The starting design is an antibody Fv modelled against a CSD domain-containing protein from Rubrivirga. All structures and binding outcomes here are predictions, and none comes from measurement.

Target: MIKGTITQFDARRGTGFVRHHRGDHGIPFSLRHAADHDLAHGDAVEFTVRGGKAGVAAHGVRRVRATS

Starting design: VH: EVQLQQSGPELVKPGASVKMSCKASGYTFTDYWMHWVKQKPGQGLEWIGYIEPKNGNTKYNEKFKGKATLTSDKSSSTAYMELSSLTSEDSAVYYCARLSLDDYWGQGTLVTVSA VL: DIVMTQSPATLSVTPGDRVSLSCRASQSVYQLLHWYRQKSHESPRLLIKYISFLNSGIPSRFSGSGSGSDFTLSINSVEPEDVGVYYCQNTEQLPYTFGSGTKLEIK

Numbering is sequential along each chain. Binder residues are marked VH or VL, and unmarked residues are the target's.

The Fv covers a target loop and the neighbouring strands. On the loop, VH Trp33 lies against Arg22, Gly23 and Asp24, VH Ser100 and Leu101 meet His25, and VL Leu94 and Tyr96 engage Arg22. On the strands, VL Gln31, Tyr50 and Phe53 gather around Val49, while VL Leu32 rests on Ile2 and His20.

In round 1, VL Y30D with VL Q93E is predicted to improve binding, and both are kept. In CDR-L1, VL Tyr30 only grazes Met1, whereas aspartate hydrogen-bonds to its backbone. VL position 93 stays at the edge of Arg22, so the new bond is the likelier contributor.

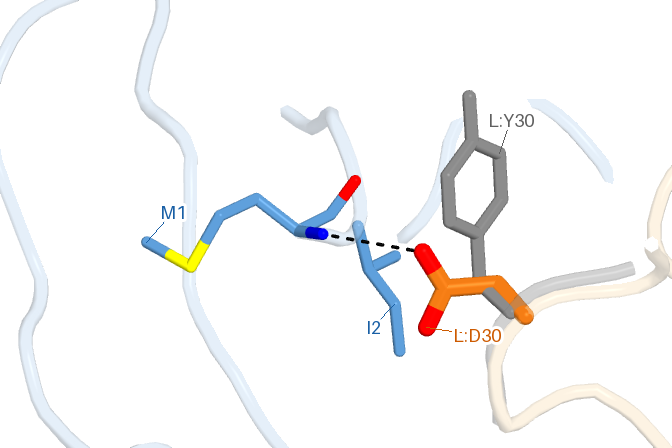
VL Y30D beside Met1 and Ile2, with the old side chain gray, the new one orange and target residues blue. In every panel, a dashed line is a polar contact in that particular model; the discussion ignores those that don't recur across predictions.

Round 2 combines VH W33F and VH S100G, which compare favorably in the model with the best design so far and are carried forward. Phenylalanine in CDR-H1 keeps only the packing on Asp24, and glycine in CDR-H3 largely releases His25. However, VH His35 now packs on and hydrogen-bonds to Asp24, and VH Leu101 reaches Val56. Smaller residues may let the target loop settle deeper.

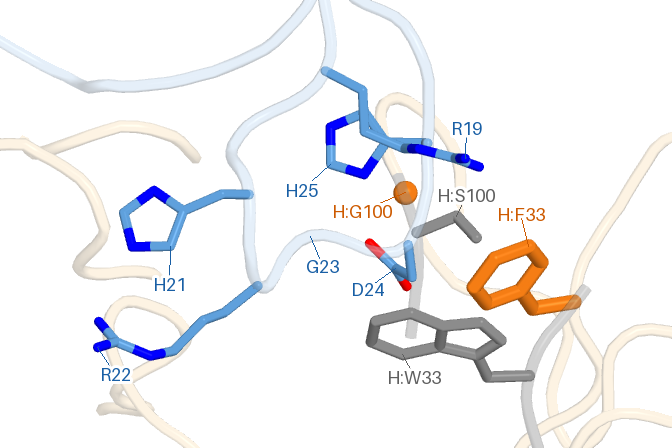
VH W33F and S100G beside Arg22, Gly23, Asp24 and His25.

The round 3 variant, VL D30V with VL Y50L, performs far worse computationally and has no reliable pose. Valine cannot make the side-chain bond to Met1. Leucine in CDR-L2 replaces a tyrosine that bonds to His25 and covers Ile27 and Val49. Either loss could matter.

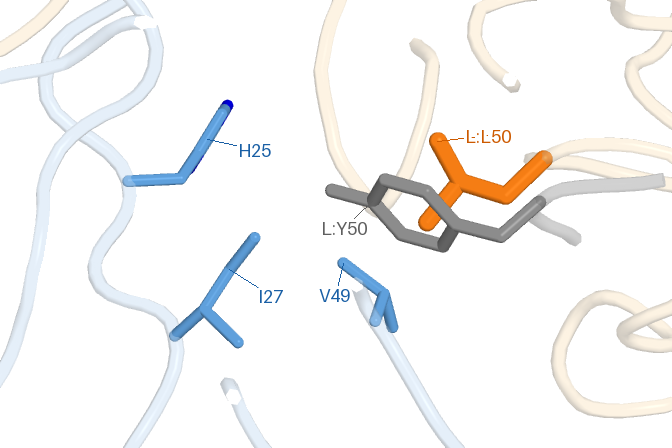
VL Y50L near His25, Ile27 and Val49.

In round 4, VH F33D with VL Y50H greatly weakens predicted binding, again leaving the placement uncertain. Aspartate would bring a like charge to Asp24, and histidine may be too short to bridge His25 and Val49 as tyrosine does.

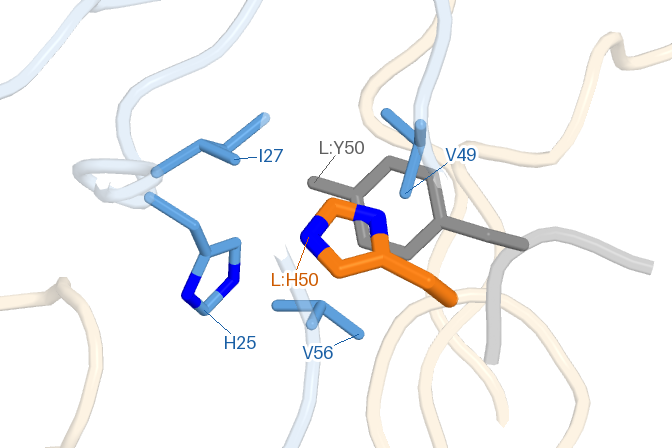
VL Y50H near His25, Ile27, Val49 and Val56.

VL K49I and VL F53K, applied in round 5, yield a much looser modelled binder. The framework position VL 49 stays marginal. VL Phe53 spans Val49, Arg50, Gly51 and Val56, but lysine retains only Val56, suggesting that this patch prefers a nonpolar partner. VL Glu92 also loses its hydrogen bond to His20.

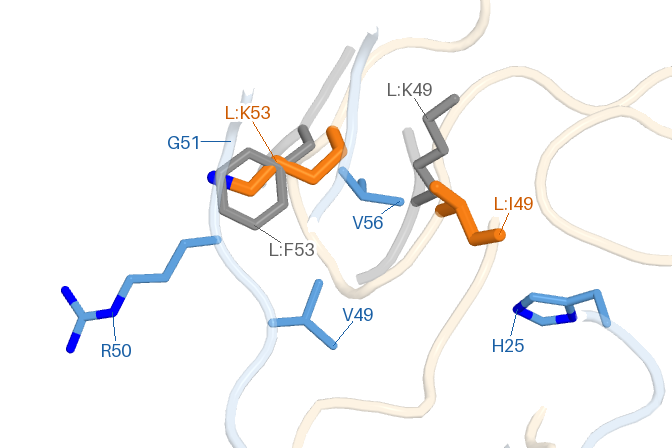
VL F53K and K49I with His25, Val49, Arg50, Gly51 and Val56.

Round 6 tests VH F33Y with VH L99F, and the predicted outcome is a large loss of binding. The pose shifts, with the tyrosine moving from Asp24 to Arg22 and Gly23, while VH position 99 remains peripheral. VH Asp31 and Tyr32 gain contacts, but VH His35 loses Asp24 and VH Leu101 loses His25. The added bulk plausibly displaces the loop.

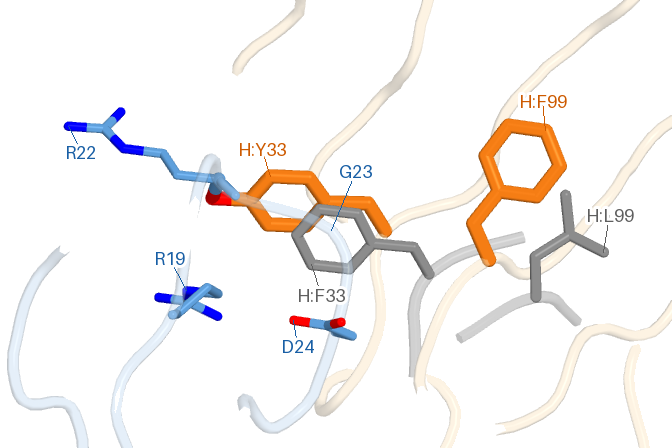
VH F33Y and L99F near Arg19, Arg22, Gly23 and Asp24.

Were the binder to take on VH L99V and VH G100R, as in round 7, predicted binding would fall sharply. Valine, like leucine, only brushes Asp24. Arginine packs on His25, but VH Leu101 leaves Val56, which VL Tyr50 picks up. A side chain here may undo the fit gained in round 2.

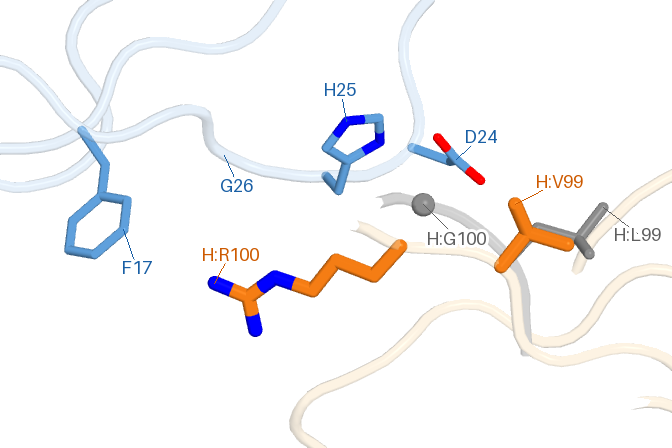
VH G100R and L99V near Phe17, Asp24, His25 and Gly26.

Round 8 brings VL D30E, L32N, F53I and L94H, which together compute favorably and become the best design so far. Glutamate preserves the Met1 bond, isoleucine covers the same patch as phenylalanine, and asparagine withdraws from Ile2 and His20. In CDR-L3, histidine turns a glancing contact with Arg22 into packing and a hydrogen bond to its backbone. VL Glu93 also forms a salt bridge with Arg22, and VL Tyr50 reaches Ile2. The fuller hold on Arg22 may explain the gain, though no mutation is isolated.

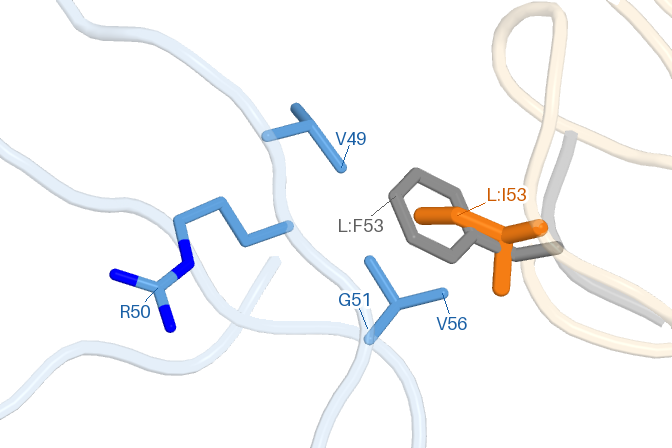
VL F53I with Val49, Arg50, Gly51 and Val56.

In round 9, the VH F33R and VL N32A variant performs worse in the prediction. Arginine forms a salt bridge with Asp24 and bonds to the Gly23 backbone, but sits near the positive Arg19, and VL His94 loses its bond to Arg22. These costs may outweigh the new interactions. Alanine is as peripheral as the asparagine it replaces.

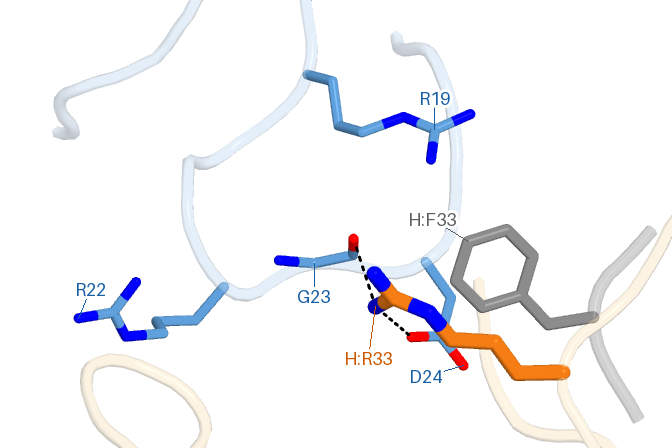
VH F33R among Arg19, Arg22, Gly23 and Asp24.

In round 10, VH F33I with VL T91I severely weakens computed binding, and no dependable pose emerges. Isoleucine lacks the flat ring that lies on Asp24, and the larger residue at VL 91 could crowd His20 and Arg22, which threonine only skims.

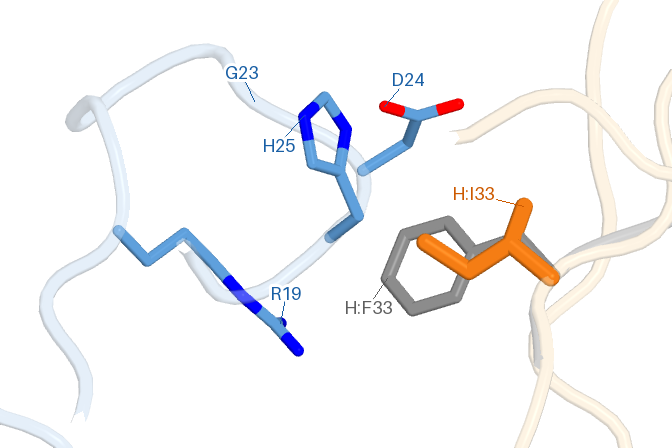
VH F33I laid onto the earlier design's pose, near Arg19, Gly23, Asp24 and His25.

VL E92S and VL Y96R, in round 11, yield a looser predicted binder. Arginine keeps the bond to the Arg22 backbone and trades packing on Asp24 for a salt bridge. Serine gives up the hydrogen bond to His20, and VL Glu30 loses its bond to Met1. Again, pairing charges with Asp24 appears not to offset losses elsewhere.

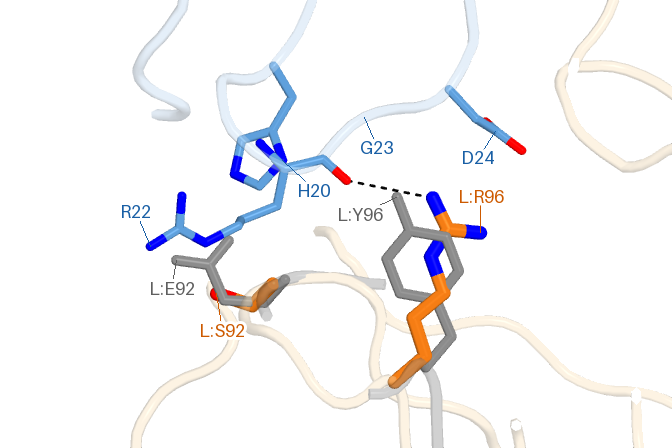
VL Y96R and E92S near His20, Arg22, Gly23 and Asp24.

For round 12, with VH F33V, VH L101E, VL K49R and VL Y96W, the computed outcome is a steep loss of binding with no trustworthy pose. The replaced residues contact Arg22, Asp24, His25 and Val56. Placing glutamate against the nonpolar Val56 is one plausible cost among several.

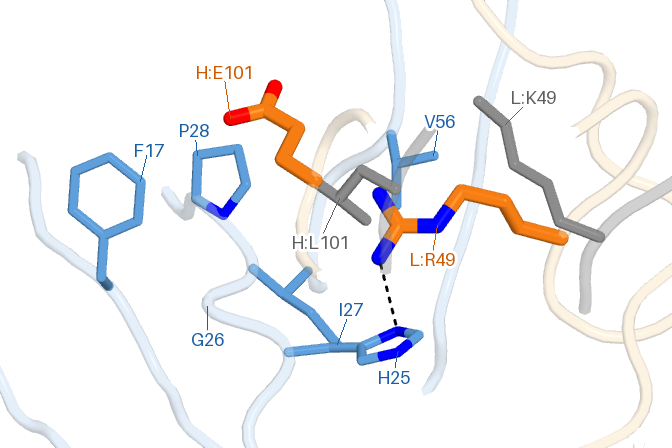
VH L101E and VL K49R near His25, Ile27, Pro28 and Val56.

Were the binder to adopt VH L101I and VL Y96E, as in round 13, modelled binding would drop substantially. Isoleucine keeps leucine's packing on His25 and Val56. Glutamate makes no lasting contact where tyrosine holds Arg22 and Asp24, perhaps because Asp24 repels it, and is the likelier cause.

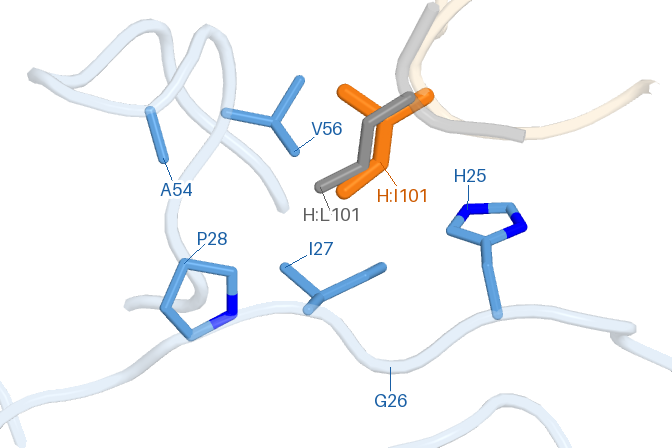
VH L101I near His25, Ile27, Pro28 and Val56.

Round 14 combines VH L99I with VL E92Y, E93W and Y96H, and compares very unfavorably in the model. VH position 99 remains marginal. The new tyrosine and tryptophan pack on His20 and Arg22, and the former adds a backbone bond to Arg22, but the glutamates' hydrogen bond and salt bridge disappear. Histidine scarcely reaches Arg22, and VL Tyr50 leaves Ile2. Aromatic packing seems a poor substitute for these polar contacts.

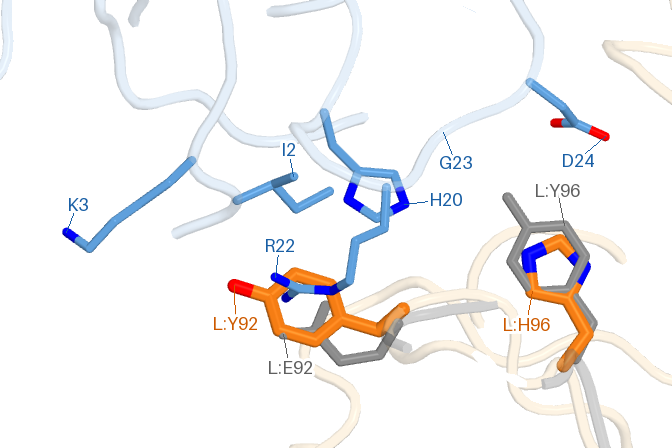
VL E92Y and Y96H near His20, Arg22, Gly23 and Asp24.

In round 15, the VL Y50W and VL I53R variant is predicted to perform far worse and cannot be placed with confidence. Tryptophan is bulkier and lacks the hydroxyl suited to bonding His25, while arginine brings positive charge to the largely nonpolar patch beside Arg50.

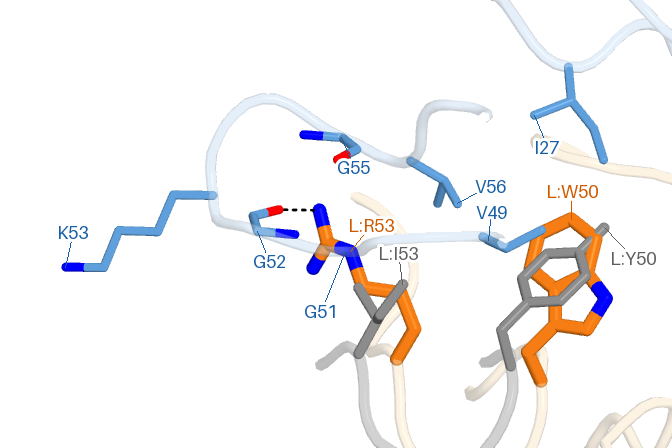
VL Y50W and I53R near Ile27, Val49, Gly51 and Val56.

In round 16, VH G100Q with VL Q31V markedly weakens predicted binding. The new glutamine packs on His25, as arginine did. VL Gln31 lies on Ile2, Thr48 and Val49 and bonds to the Val49 backbone, whereas valine keeps only Ile2. VL Glu30 also loses Met1 and VL Tyr50 loses Ile2, suggesting that this edge of the interface loosens, although VL Glu93 gains packing on Arg22.

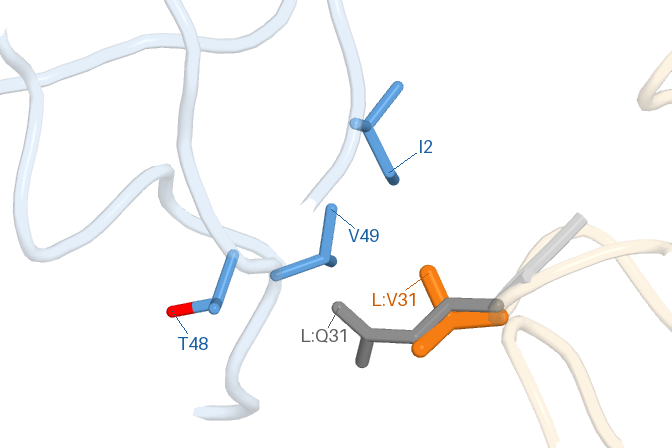
VL Q31V with Ile2, Thr48 and Val49.

The best design overall comes from round 8 and carries VH W33F and S100G with VL Y30E, L32N, F53I, Q93E and L94H. It is predicted to bind far better than the start, through a confidently modelled interface.

Final design: VH: EVQLQQSGPELVKPGASVKMSCKASGYTFTDYFMHWVKQKPGQGLEWIGYIEPKNGNTKYNEKFKGKATLTSDKSSSTAYMELSSLTSEDSAVYYCARLGLDDYWGQGTLVTVSA VL: DIVMTQSPATLSVTPGDRVSLSCRASQSVEQNLHWYRQKSHESPRLLIKYISILNSGIPSRFSGSGSGSDFTLSINSVEPEDVGVYYCQNTEEHPYTFGSGTKLEIK

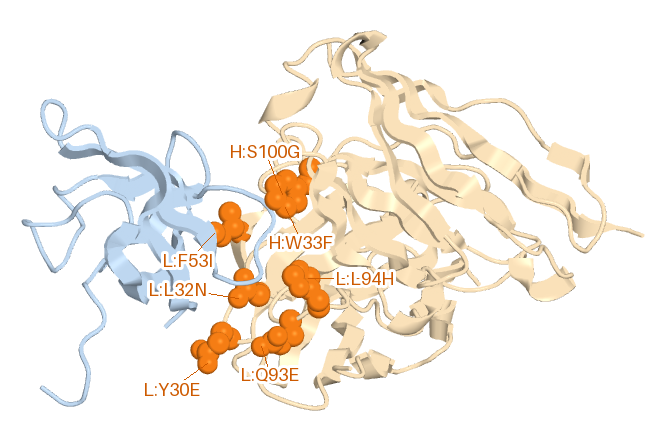
The final complex, with the target pale blue, the binder pale orange and side chains that differ from the start as orange spheres.

Because mutations always come in groups, individual preferences remain inferences. At the target loop, the predictions favor phenylalanine at VH 33 and glycine at VH 100, with Asp24 met by VH Phe33, His35 and Tyr50 and by VL Tyr96. They favor polar partners for His20 and Arg22: glutamates at VL 92 and 93, and backbone hydrogen bonds to Arg22 from VL His94 and Tyr96.

On the strands, they favor nonpolar side chains at VH 101 and VL 53 around Val56, and tyrosine at VL 50 to combine packing with a bond to His25. Polar side chains suit the exposed backbone, with VL Gln31 at Val49 and an acidic VL 30 at Met1.

The predictions argue against replacing VL Tyr50 or Tyr96, placing a long side chain at VH 100 or a positive charge at VL 53, and putting acids beside Asp24. They also disfavor gaining a salt bridge to Asp24 at the expense of existing hydrogen bonds.